# Fitting a minibinder to a Gemmatimonas response regulator

A protein surface that mixes hydrocarbon, exposed backbone and charge poses a problem of balance: a binder must cover the nonpolar parts while compensating any polar group it deprives of water. The site considered here, on a response regulator from Gemmatimonas, presented such a mixture to a 64-residue helical minibinder.

Target sequence: MPRVLIVDDEPGIRFALKRWFERQHWTVSEAGDGQTAITQLLASDDASESRVDLVICDLHLPLVSGEELLRTLMDRRPAVAARLILSTGDAVTDAAPGTALAIHPHVLQKPFELSTLKSLVATVVSA

Starting binder sequence: SFREQSLSIIEILGSKEEIAAHAEFMKGEIAKSLRGKGASDEQVKAAQARFLSRFIPAYKEFNQ

The predicted pose of the binder on its target:
Amino acid sequence: MPRVLIVDDEPGIRFALKRWFERQHWTVSEAGDGQTAITQLLASDDASESRVDLVICDLHLPLVSGEELLRTLMDRRPAVAARLILSTGDAVTDAAPGTALAIHPHVLQKPFELSTLKSLVATVVSA
Amino acid sequence: SFREQSLSIIEILGSKEEIAAHAEFMKGEIAKSLRGKGASDEQVKAAQARFLSRFIPAYKEFNQ
Repeated sequence: MPRVLIVDDEPGIRFALKRWFERQHWTVSEAGDGQTAITQLLASDDASESRVDLVICDLHLPLVSGEELLRTLMDRRPAVAARLILSTGDAVTDAAPGTALAIHPHVLQKPFELSTLKSLVATVVSA
Repeated sequence: SFREQSLSIIEILGSKEEIAAHAEFMKGEIAKSLRGKGASDEQVKAAQARFLSRFIPAYKEFNQ
């Protein structure tokens, strides 16, 4: 079964996404903050059953921000960073140059339609 | 905004039963979060009511 980690400090969106992925027959893990998420992701192994196939990570997280999380993954786990969708309420067009929001190719802007979520997941997983 | 996020959640969940389960889940999360910060039962109830007063109209709007 494919594996997703949902990283968002808002329990409502985590609940909804978890149920949606479970209906798609995914195994779902959750993290409510960036520190919990980075601990889990750095412990994962791409060559084993512990592989994380998708990360959906909110930009604004307590402890370790989504920006810091993505930068760490780009350095230490680039394959995982390539399978990350950055979720945000911020407008992508307002992103400062050189920030993760400005350069990361997979961004889910809130509020979002279900069709946008489906399309991003398909893109990330097939890469 | 709260309204826009609520509409996204409602769309993802897709059914009345799942939306009701979500609302009950959120009441529990509100209680856990506030009690962890030392909130009284009255403060918890007020926060839960405020959540419902904002979430239920978003659900009705989505179904129109």

The binder's first two helices lay against a helical stretch of the target, from Pro11 to Arg23, and its first helix also reached the target segment from Pro111 to Leu114. All structures and binding outcomes described here were computed, with no measurements behind them.

## The charged and nonpolar contacts of helix 2

In trial 1, E18V in the binder was expected to lower affinity for the target sharply. Binder Glu18 had formed a salt bridge with target Arg19, which a short, neutral valine could not supply. The variant could not be placed reliably on the target.

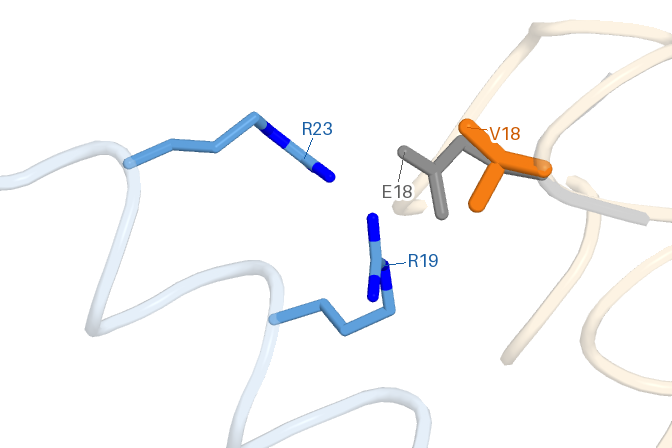
E18V laid onto the earlier design's pose near target Arg19 and Arg23, with the old side chain gray, the new one orange and target residues blue. In every panel, a dashed line is a polar contact in that particular model; only those that persist from model to model count as bonds in the text.

Against the best design so far, still the starting one, E18Y likely lost heavily on binding in trial 2. No dependable pose emerged. Since a large aromatic residue served no better than valine, the missing negative charge was the probable common cause.

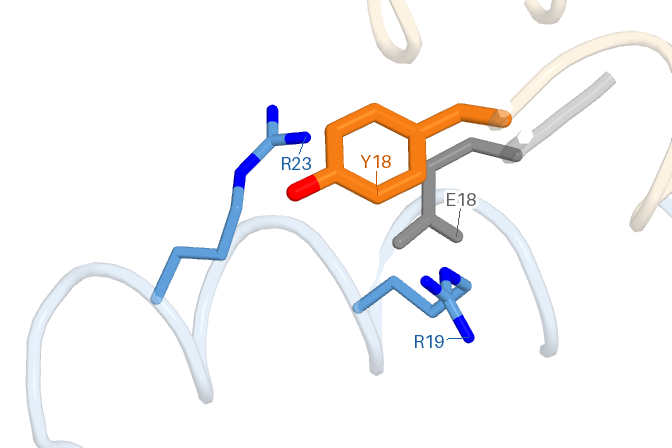
E18Y beside target Arg19 and Arg23.

Predicted affinity decreased following M26S and E29W in trial 3. Binder Met26 had rested on target Pro11 and Gly12, and binder Glu29 on the same proline. Serine may have covered too little, or tryptophan crowded the site, but the pose was uncertain and the effects inseparable.

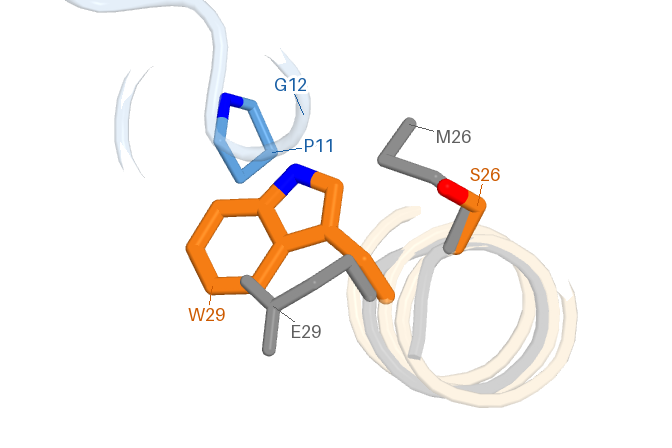
M26S and E29W near target Pro11 and Gly12.

Trial 4 paired E11Y with E29M, and modelled binding weakened greatly. The changes replaced binder Glu11, which lay against target Leu114 from helix 1, and binder Glu29, next to target Pro11. Both removed a carboxylate, but without a trustworthy structure neither could be singled out.

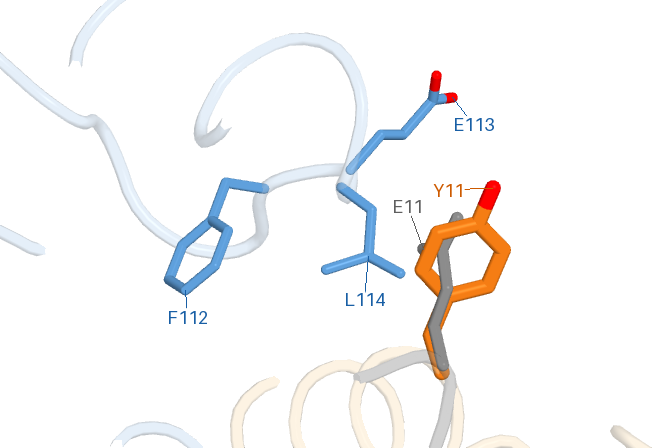
E11Y alongside target Phe112, Glu113 and Leu114.

M26Q alone, in trial 5, was expected to lower affinity. Glutamine has roughly methionine's reach but ends in a polar amide, which presumably suited the surface of target Pro11 and Gly12 less well than a thioether. The bound arrangement was unresolved, and the starting design was retained.

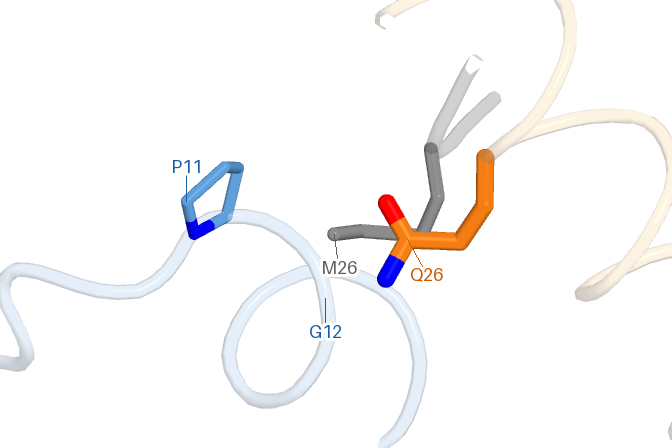
M26Q next to target Pro11 and Gly12.

## Helix 2's outer positions and the contacts along the target helix

Against the best design so far, A20K with K27Q likely won on binding in trial 6. Neither helix 2 position touched the target consistently before or after, so the contacts did not explain the gain. Both changes were carried forward.

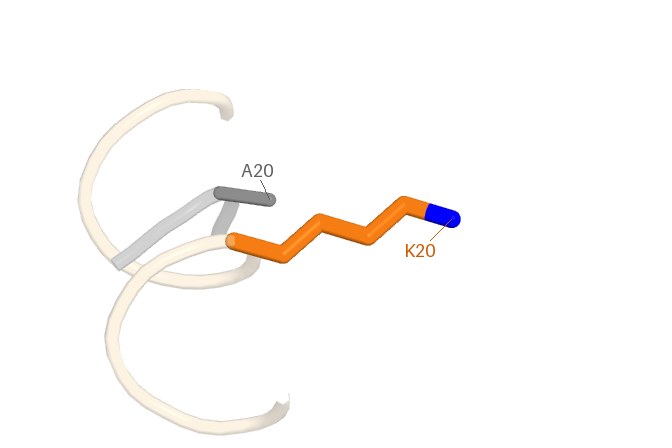
A20K, with no target residue close enough to be drawn.

Following E18Y on this new background, in trial 7, computed affinity fell steeply and no reliable pose was found. The outer changes had evidently not made the salt bridge to target Arg19 dispensable.

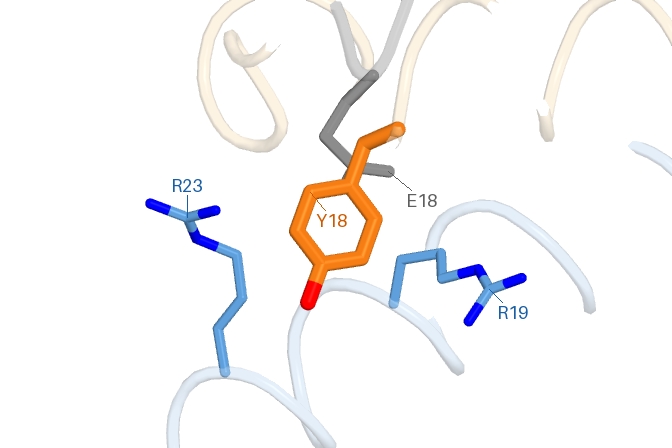
E18Y with target Arg19 and Arg23.

Trial 8 combined I9H and A21T, which greatly weakened predicted binding. Binder Ile9 had nestled against target Gly12, Ile13 and Ala16, whereas binder Ala21 only grazed target Phe15 and Arg19. A polar imidazole may have fitted the nonpolar patch badly, although threonine, a poorer helix former than alanine, could also have contributed. The variant's placement remained uncertain.

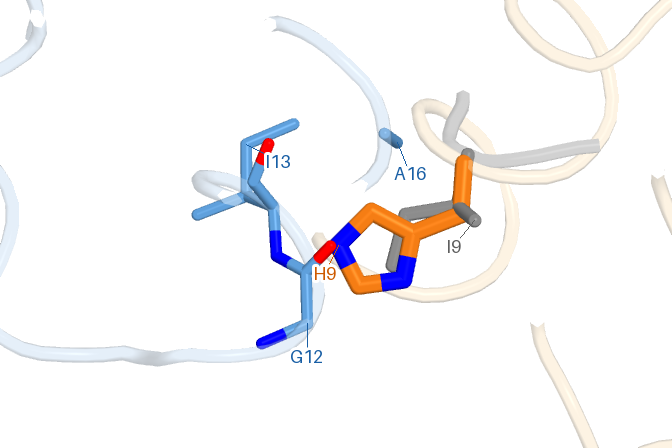
I9H among target Gly12, Ile13 and Ala16.

In trial 9, H22F was expected to raise affinity substantially. Binder Phe22 covered target Gly12 and Phe15, as the histidine had. Glycine leaves room on a helix surface, and a nonpolar ring probably filled that space beside target Phe15 at a lower cost in desolvation. The gain came even though binder Ile9 lost contact with target Gly12 and Ile13, and binder Glu11 with target Glu113. H22F joined the best design so far.

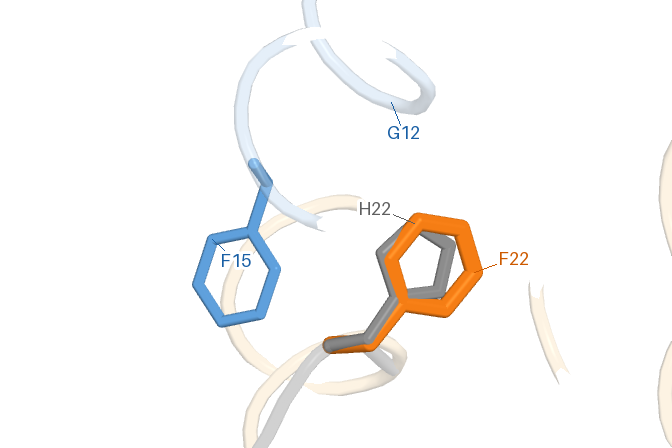
H22F against target Gly12 and Phe15.

## The rim of the interface and positions beyond it

M26Q with K45E likely lost on binding to that design in trial 10. Binder Met26 by then only brushed target Gly12, and the glutamine formed a hydrogen bond to that residue's backbone; position 45, in helix 3, made no lasting contact. The new bond may not have repaid the cost of desolvating the amide, a reading consistent with trial 5, though K45E was not tested separately.

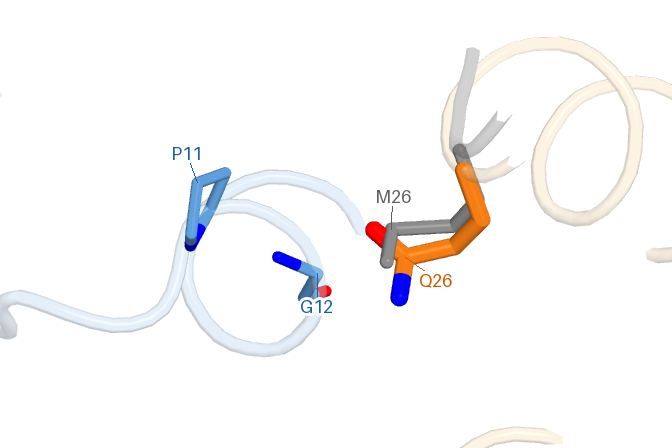
M26Q near target Pro11 and Gly12.

Predicted affinity was maintained following E4K in trial 11. Glutamate and lysine both leaned on target Pro111 from helix 1, suggesting that this contact used their methylene groups and was indifferent to the sign of the charge. The change was not kept.

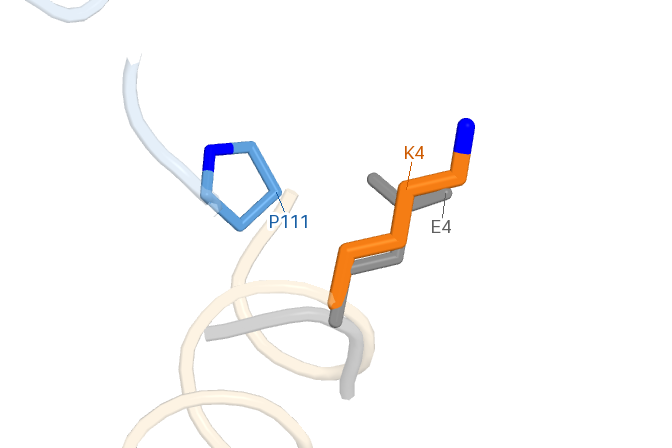
E4K beside target Pro111.

Trial 12 introduced I10M and R50E, which left modelled binding about as it was. These binder positions, in helices 1 and 3, had no persistent target partner with either side chain. Neither change was adopted.

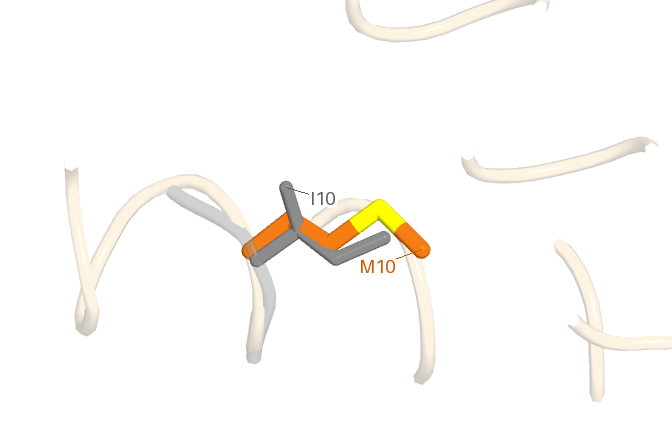
I10M, with no target residue near enough to be shown.

## Helix 1 at the target loop and the aromatic face of helix 2

I12M with F22I, in trial 13, was expected to lower affinity severely. Binder Ile12 had fitted against target Ala16, Trp20 and Phe112, with a backbone hydrogen bond to target Arg23. Methionine kept Ala16 and Phe112 and reached target Leu17, but lost Trp20 and the hydrogen bond. Binder Ile22 still met target Gly12 and Phe15, though without a flat ring, and binder Met26 gained contact with target Pro11. Either change could have caused the decline.

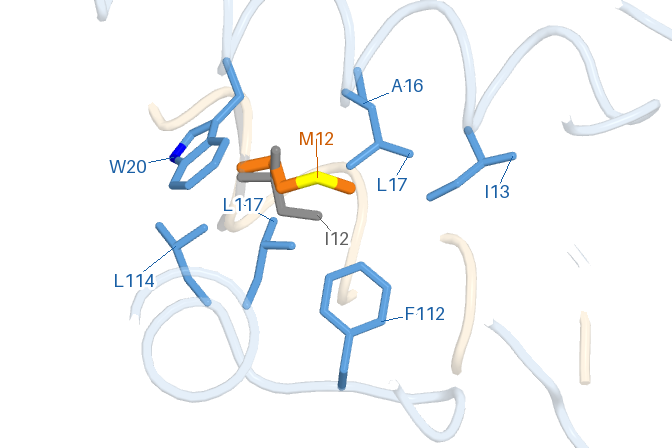
I12M surrounded by target residues including Ala16, Leu17, Trp20 and Phe112.

Against the best design so far, E11L with I12Q likely lost by a wide margin on binding in trial 14. Binder Glu11 had both touched target Leu114 and hydrogen-bonded to its backbone; leucine held no stable contact. Binder Gln12 left the isoleucine's largely hydrophobic site for target Leu114, and the binder shifted. Its Ser8 lost a hydrogen bond to the backbone of target Phe112, and its Leu13 came away from target Phe15 and Ala16. New contacts, from binder Phe2 to target Lys110 and from binder Gln5 to target Ile13 and Phe112, apparently did not compensate.

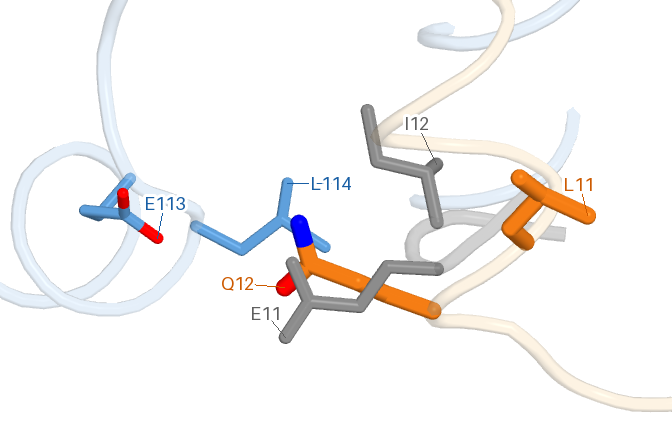
E11L and I12Q near target Glu113 and Leu114, with the old binder laid onto the new pose.

Following E4K and K20F in trial 15, computed affinity held roughly steady. Binder Lys4 again rested on target Pro111, while binder Phe20 found no regular partner, so its ring presumably had nothing on the target to cover. The pair was set aside.

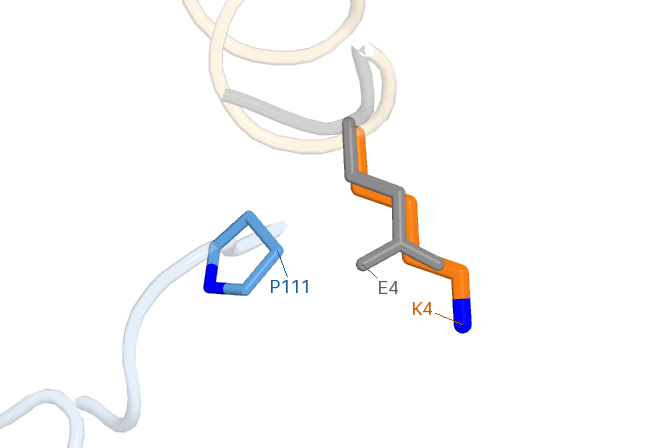
E4K next to target Pro111.

Trial 16 brought together E11F and F25L, and predicted binding weakened greatly. Phenylalanine could not reproduce the glutamate's hydrogen bond to target Leu114, and leucine removed the ring with which binder Phe25 had covered target Pro11 and Phe15. Either loss was a plausible cause, and the variant had no well-defined pose.

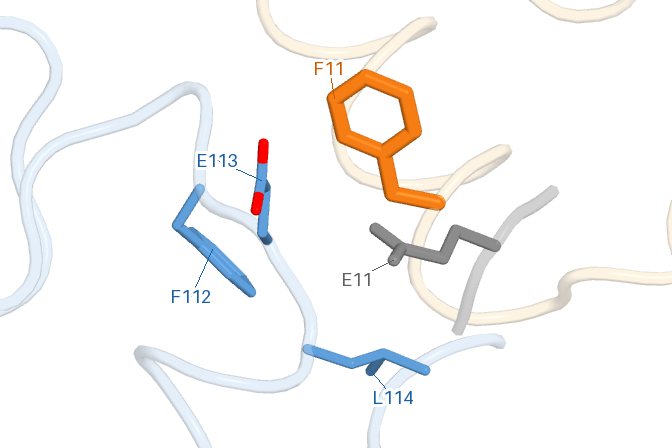
E11F near target Phe112, Glu113 and Leu114.

In trial 17, F22Y with E29N was expected to leave affinity essentially intact. Binder Tyr22 preserved the contacts with target Gly12 and Phe15, and binder Asn29 stayed against target Pro11. A ring hydroxyl and a shorter, neutral side chain thus seemed tolerated together, but neither was carried forward.

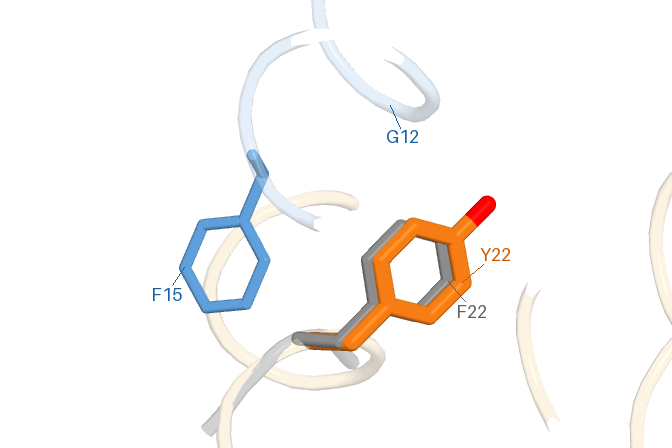
F22Y against target Gly12 and Phe15.

## The interface as a whole

The best design overall came from trial 9 and carried A20K, H22F and K27Q. It was predicted to bind far better than the starting design, with a confidently modelled interface.

Final binder sequence: SFREQSLSIIEILGSKEEIKAFAEFMQGEIAKSLRGKGASDEQVKAAQARFLSRFIPAYKEFNQ

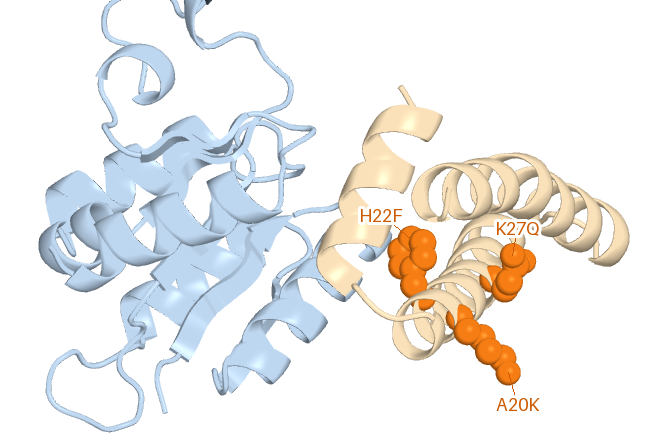
The final complex, with the target pale blue, the binder pale orange and side chains that differ from the start as orange spheres.

The predictions favored a binder with nonpolar cover along the target helix and specific polar contacts at its margins. The clearest preferences, each isolated by single changes, were for glutamate at binder position 18, opposite target Arg19, and phenylalanine over histidine at position 22, above target Gly12 and Phe15; tyrosine also appeared acceptable there. Methionine was preferred to glutamine at binder position 26.

Paired changes argued, less directly, for keeping binder Ile9 and Ile12 on the hydrophobic surface around target Ala16, binder Phe25 over target Pro11 and Phe15, and binder Glu11 at the backbone of target Leu114. Binder position 4 accepted either charge. The predictions disfavored putting polar side chains into the nonpolar contacts, even where a new hydrogen bond formed, and replacing the binder's glutamates at 11 and 18 with hydrophobic or aromatic residues.